# A nanobody against the SRP54 M domain

A phenylalanine stands out from a loop near the start of our target, ringed by side chains of the starting nanobody. Further along, helices offer methionines and other greasy residues, then a stretch rich in aspartate. The target is an SRP54 M-domain-containing protein from Rotaria sp. Silwood2, named for a subunit of the signal recognition particle.

Target sequence: MFSGFGTEFMSKSNERESQARVKKMIYIMDSMNDSELDHPDGAKLFKTQPARYNRVARGASVSIRDVQDLIG

Starting nanobody: QVQLQESGGGLVQTGGSLRLSCKASGRSLRPYMFAWSRQAPGKQREFVASIPWAIDVTYYSGSVKGRFTVSRDNAKETVYLQMNDLKPEDSAVYYCAARSLLRKYRTGEPFIYWGRGTQVTVSS

Modelled complex:
Amino acid sequence: MFSGFGTEFMSKSNERESQARVKKMIYIMDSMNDSELDHPDGAKLFKTQPARYNRVARGASVSIRDVQDLIG
Amino acid sequence: QVQLQESGGGLVQTGGSLRLSCKASGRSLRPYMFAWSRQAPGKQREFVASIPWAIDVTYYSGSVKGRFTVSRDNAKETVYLQMNDLKPEDSAVYYCAARSLLRKYRTGEPFIYWGRGTQVTVSS
């Protein structure tokens, strides 16, 4: 594992909120399928098929707004 | 596949500034953490700074904090490293790297994508 780039953002200093934001982002992206992750216009894909917001938010245990904020 | 190409290296005097660029292409960059690392001759490659593509969170090594700034321009698909107050100890080949933040497997995904590097030389 290349720890030089993975572990620095887990620091407990004044970055606790930043760590939470990164974790939320990771959870959201882990709940997206490959076609969503690789889509050239993910915001349009989700806007035209809004049930995707619900599925991803549920899988990541976040709000639909959190998914919208990340994807657009 | 993600391709990374660094540019902007060169020779600069102590106390000077340079800005490095890393142009990224290939697939959607959203799931990646981007980082700058550097390697001086005879030394191990060391972490410098990082930024995820999707959110505005930055991390720095202690040796560069306060002097270097990592940033990105999503529309240009480019990550930057602004290096101020350069010291001879900053002389190295600087590499751009990208690592997927996904915990799940994606076929054909190497652990880290690396650029070819750009030389920075800081003279006394």

Every structure and every change in binding here is computed, not measured. Residues are numbered sequentially along each chain, without an antibody numbering scheme.

That phenylalanine is the target's F5, with F2 and F9 nearby. The nanobody's CDR2 loop lies along target R21, V22 and M25, while CDR1 and CDR3 reach toward D30 and D38. Each mutant is made from the best design so far, the incumbent, and compared with it.

## 1. Position 52 in CDR2

Does P52V strengthen the nanobody's hold on the target? Yes, it is predicted to. The proline rests against target M25, and valine keeps that contact while also reaching F9, although the binder's F47 leaves target G4. A branched hydrophobic side chain probably helps by bridging the helix and the aromatic loop. This mutant becomes the incumbent.

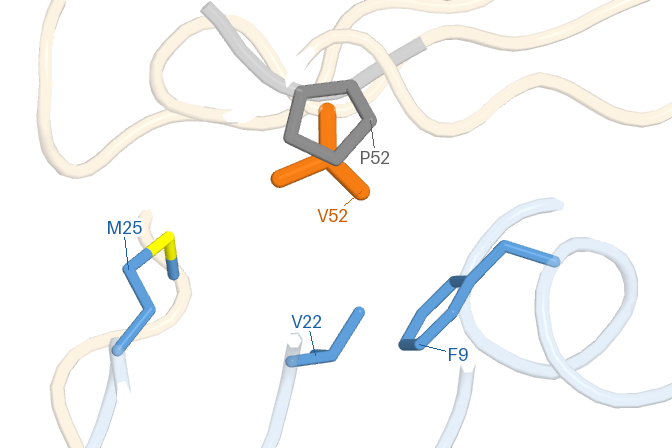
P52V beside F9, V22 and M25, with the old side chain gray, the new one orange and target residues blue. Only one of the repeated predictions is pictured each time, with dashes for its possible hydrogen bonds; the text follows the consensus of the predictions, so the two can differ.

## 2. Position 33 in CDR1

Would the M33P mutant lose grip? Yes, its predicted grip loosens greatly. Methionine lies against target F5 and F9, but with proline the complex cannot be modelled reliably. Proline restricts the backbone and lacks an amide hydrogen, so the trouble may lie in the shape of CDR1. We keep the incumbent.

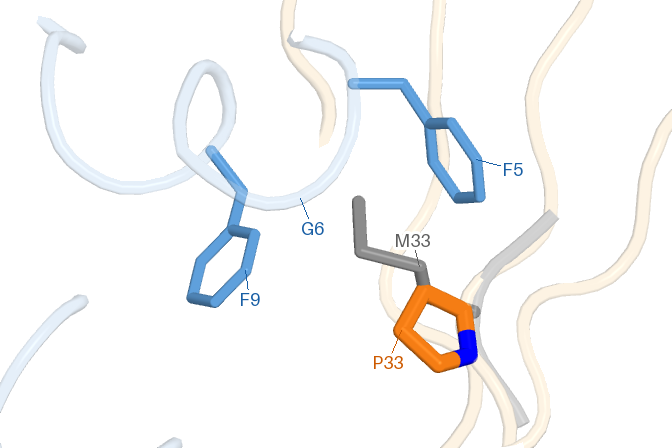
M33P laid onto the earlier pose, near target F5, G6 and F9.

## 3. Position 59 in CDR2

What is the verdict on Y59H? Neutral, by prediction. Tyrosine touches target E8 and F9, while histidine touches only F9. Elsewhere, binder I112 picks up target F2, and binder R103 fits less closely against D30. A smaller ring seems adequate beside F9, but it brings no advantage, so tyrosine stays.

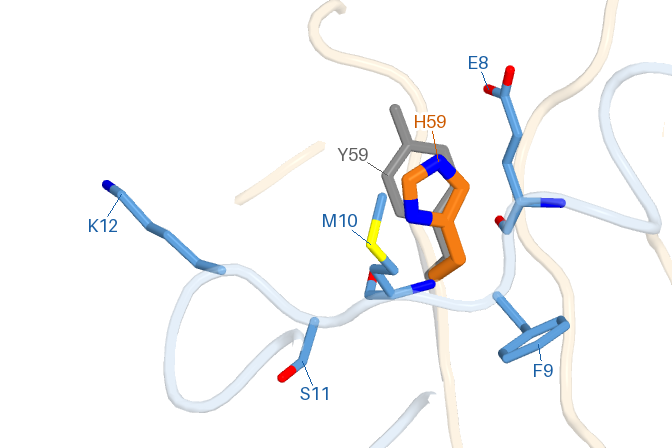
Y59H with target E8, F9 and M10.

## 4. Position 102 in CDR3

Does L102I improve the hold? No, predicted binding stays roughly where it was. Leucine spans target M29 and L37, whereas isoleucine, branching closer to the backbone, meets only M29. The neighboring binder R103 also draws away from I26, Y27 and D30. These losses cost little, suggesting that either aliphatic shape can serve against M29. Leucine remains.

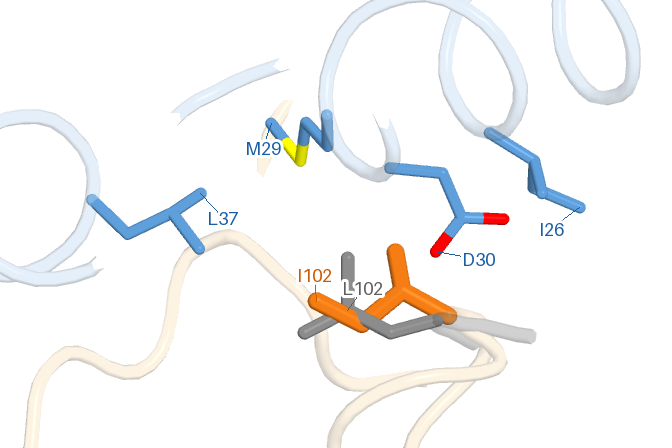
L102I among target I26, M29, D30 and L37.

## 5. Position 27 in CDR1

If we make R27K, does the grip slip? No, it is expected to stay about the same. Lysine preserves the arginine's salt bridge with target D38, so the positive charge may matter more than the group carrying it. Binder R106 gains a salt bridge with D34, while binder K104 eases off D30. The incumbent stands.

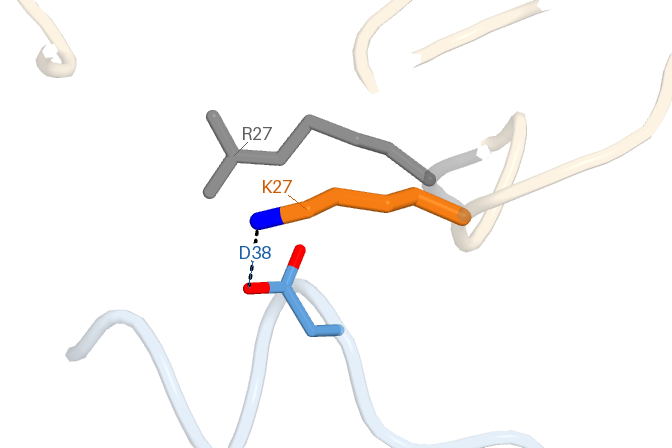
R27K beside target D38.

## 6. Position 31 in CDR1

How should we judge P31Y? It is predicted to be severely detrimental. Proline sits against target M29, but tyrosine lands on M25 and the whole nanobody shifts. Binder V52 and A54 lose M25, and binder S28 loses its hydrogen bond to the L37 backbone. New CDR3 contacts with target L70 and G42 do not compensate. The large ring plausibly displaces CDR2 from the helix, and the loop may also miss proline's rigidity. We keep proline.

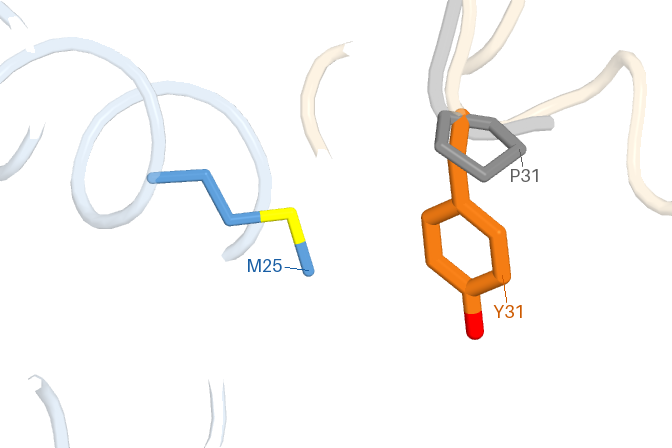
P31Y near target M25, with the old binder laid onto the new pose.

## 7. Positions 59 and 103

Do Y59K and R103W together strengthen binding? No, predicted binding becomes far weaker. In the incumbent, Y59 meets target E8 and F9, while R103 in CDR3 lies along I26 and Y27, forming a salt bridge and a backbone hydrogen bond with D30. The mutant has no trustworthy docking arrangement. Lysine removes a ring beside F9, and tryptophan puts a bulky, largely nonpolar group beside an aspartate. Either could be responsible, and neither is kept.

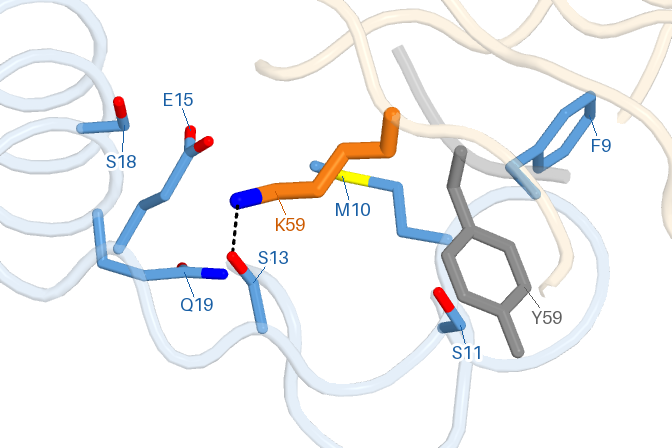
Y59K with target F9, M10, E15 and S18.

## 8. Position 102 in CDR3

Would L102Y cost the nanobody its grip? Yes, the computed grip is much looser. Locally, tyrosine looks attractive: it retains leucine's contacts with target M29 and L37, adds D30, and hydrogen bonds to D34 and the M32 backbone. But binder A54 leaves M25, L101 leaves I26, and S28 loses its bond to L37. Since isoleucine is tolerated here, the likely problem is bulk that pries other contacts apart. Leucine stays.

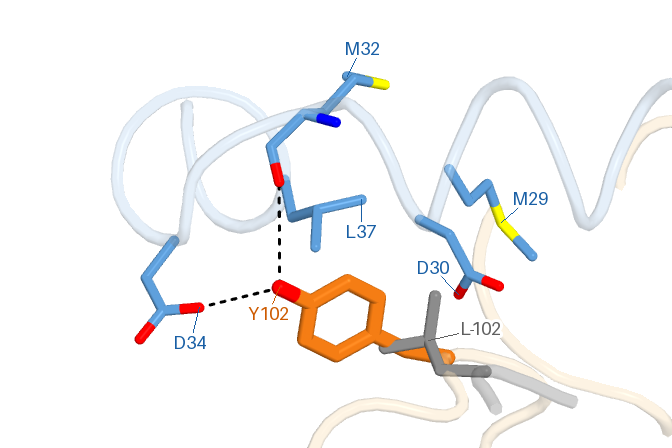
L102Y among target M29, D30, M32, D34 and L37.

## 9. Position 28 in CDR1

And the verdict on S28K? The prediction is neutral. Serine touches target D38 and hydrogen bonds to the L37 backbone. Lysine gives up that bond but stretches along D38 to P40, while binder R30 settles against M29 and R106 pairs with D34. The gains may offset the loss, so the serine's bond looks replaceable. The incumbent is unchanged.

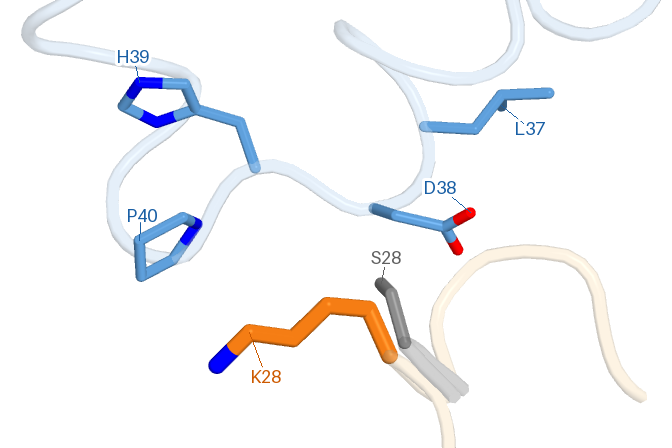
S28K near target L37, D38 and P40.

## 10. Positions 35 and 99

Does combining A35G with R99S tighten the hold? No, binding is predicted to weaken sharply. Both A35 in CDR1 and R99 in CDR3 press against target F5, and after their replacement the nanobody cannot be placed with confidence. Shortening both side chains probably strips away the surface that cradles the ring, though we cannot apportion the blame. Both mutations are dropped.

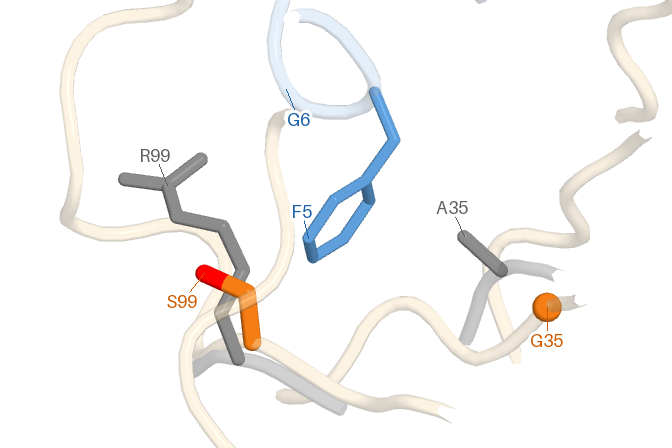
R99S and A35G laid onto the earlier pose, beside target F5 and G6.

## 11. Position 112 in CDR3

Would an I112V mutant hold less firmly? Yes, far less firmly, by prediction. Isoleucine contacts target F5, and with valine no dependable complex emerges. The difference is just one carbon, which suggests a demanding fit around F5, although the contacts alone do not explain so large an effect. Isoleucine stays.

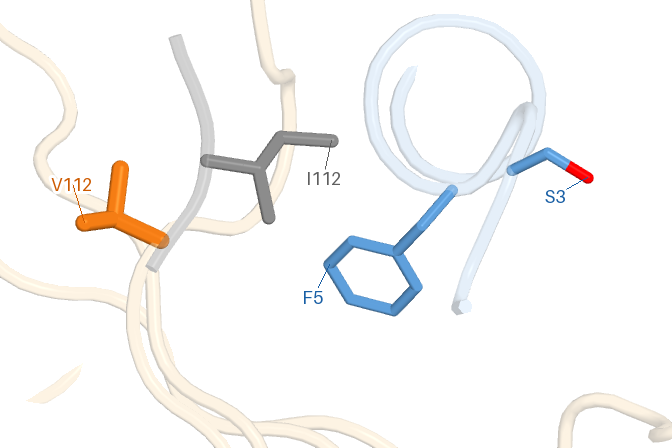
I112V beside target S3 and F5.

## 12. Position 57 in CDR2

Where does V57F leave us? With a predicted detriment. Valine touches target V22, and phenylalanine reaches F9 and S18 as well. The longer contact list does not explain the decline. Perhaps the ring is awkward to accommodate between loop and helix. We retain valine.

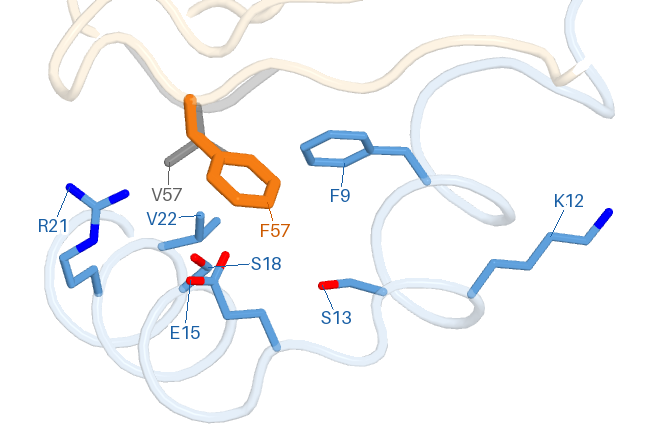
V57F among target F9, S18, R21 and V22.

## 13. Positions 58 and 106

Do T58F and R106P together improve binding? No, it is expected to weaken. Position 58 in CDR2 makes no lasting target contact with either residue. In CDR3, R106 lies against target D34 and forms a salt bridge with D38, and proline does neither. Binder R103 also loses I26, Y27 and its backbone bond to D30. Lost charge and a reshaped CDR3 are plausible causes, but T58F could contribute indirectly. Neither mutation advances.

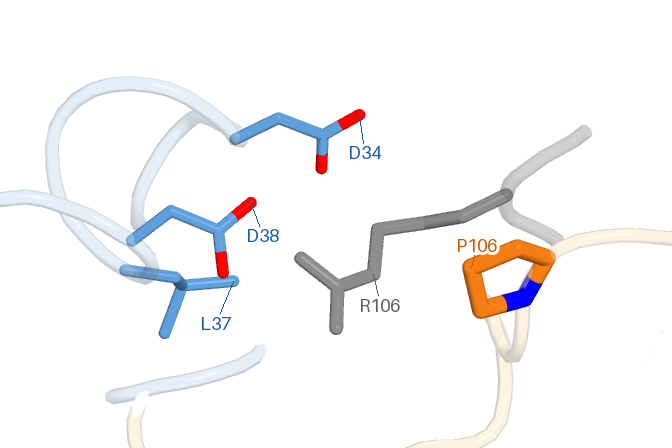
R106P near target D34, L37 and D38.

## 14. Positions 31 and 104

With P31S and K104N together, does the grip loosen? Yes, greatly, according to the prediction. In CDR1, serine only grazes the target M29 that proline rests on. In CDR3, lysine contacts D30 and hydrogen bonds to the M32 backbone, whereas asparagine finds no stable partner. Binder R106 loses its D38 salt bridge, L102 leaves L37 and R103 leaves I26, despite new contacts from R27 and S28 to D38 and from S50 to F9. Both replacements of P31 fare badly, hinting that its ring matters, but K104N confounds this test. The incumbent holds.

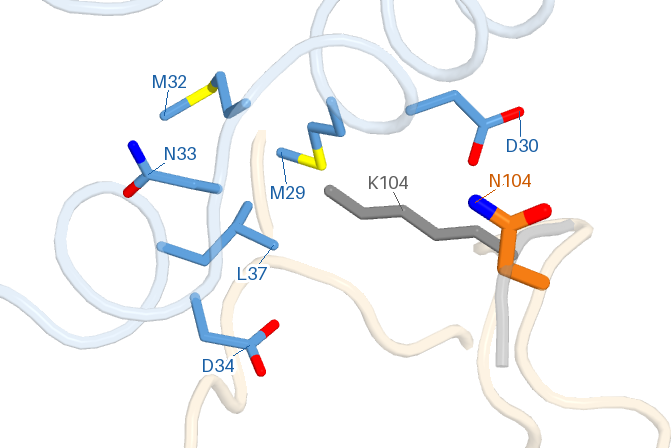
K104N with target M29, D30, M32 and D34.

## 15. Position 30 in CDR1

What should we make of R30N? It is predicted to be beneficial. Arginine merely brushes target M29, and asparagine brushes M25 and M29. Meanwhile binder L102 leaves L37, and R103 sits less snugly on D30. These contacts do not account for the gain, though a short, neutral residue may be easier to house beside methionines than a long, charged one. This mutant, which also carries P52V, becomes the incumbent.

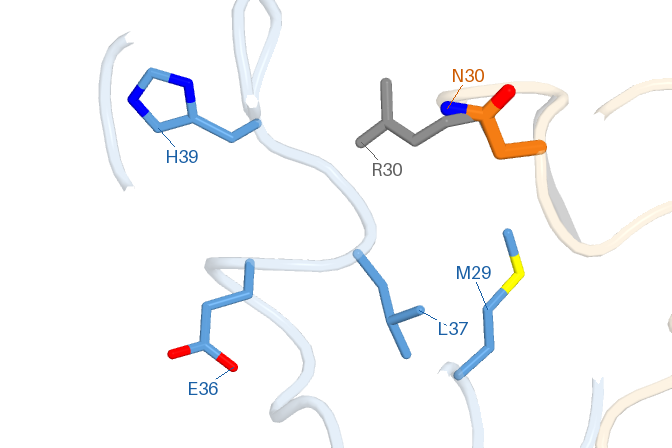
R30N near target M29, E36, L37 and H39.

## 16. Positions 33 and 103

Do M33E and R103H together strengthen the hold? Yes, predicted binding strengthens. In CDR1, glutamate trades methionine's contacts with target F5 and F9 for F2. In CDR3, histidine gives up Y27 but keeps I26 and the backbone bond to D30, nestling against that aspartate with a hydrogen bond in place of the salt bridge. Binder R27 closes on D38, and R106 adds a salt bridge with D34.

Neither mutation can take sole credit. Still, position 33 can evidently do without methionine here, which fits a backbone explanation for M33P, and D30 seems content with a compact polar partner. Both mutations are carried forward.

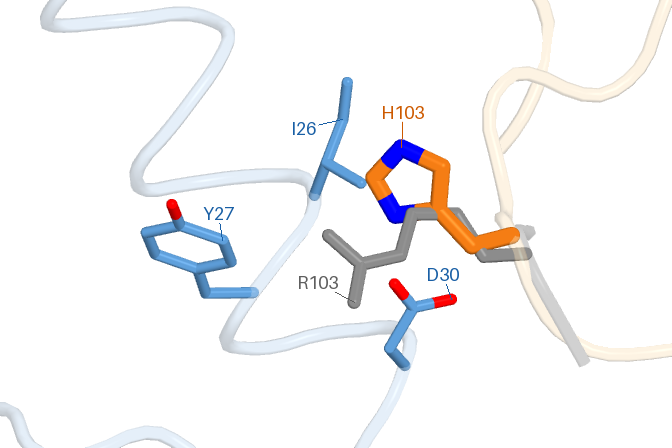
R103H beside target I26, Y27 and D30.

## What this target asks of a binder

The best design combines R30N, M33E, P52V and R103H. Its interface is modelled with confidence, and it is predicted to bind far better than the starting nanobody.

Final sequence: QVQLQESGGGLVQTGGSLRLSCKASGRSLNPYEFAWSRQAPGKQREFVASIVWAIDVTYYSGSVKGRFTVSRDNAKETVYLQMNDLKPEDSAVYYCAARSLLHKYRTGEPFIYWGRGTQVTVSS

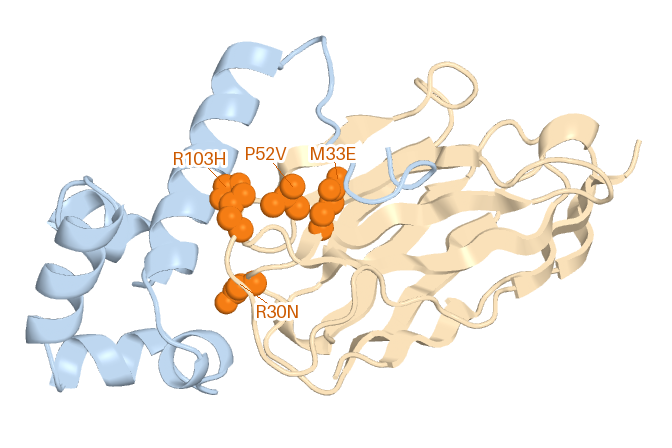
The final complex, with the target pale blue, the binder pale orange and the side chains that differ from the start as orange spheres.

Around the target's aromatic loop, the predictions favor a close fit: isoleucine at binder position 112 against F5, a ring at 59 against F9, and A35 and R99 left intact. In the final model, R99 and E33 meet target F2.

Along target V22, M25, I26 and M29, they favor modest hydrophobic side chains: valine at binder positions 52 and 57, proline at 31, and leucine or isoleucine at 102, with A54, I55 and L101 completing the surface. Nearby, position 30 does better with asparagine than with arginine.

For the target's aspartates, they favor polar and positive partners: histidine at 103 (tested only alongside E33) and lysine at 104 by D30, arginine at 106 for D34 and D38, and arginine or lysine at 27 for D38.

They argue against proline at 33, trimming the side chains around F5, and large aromatic rings at 31, 57 or 102, even when those rings add contacts.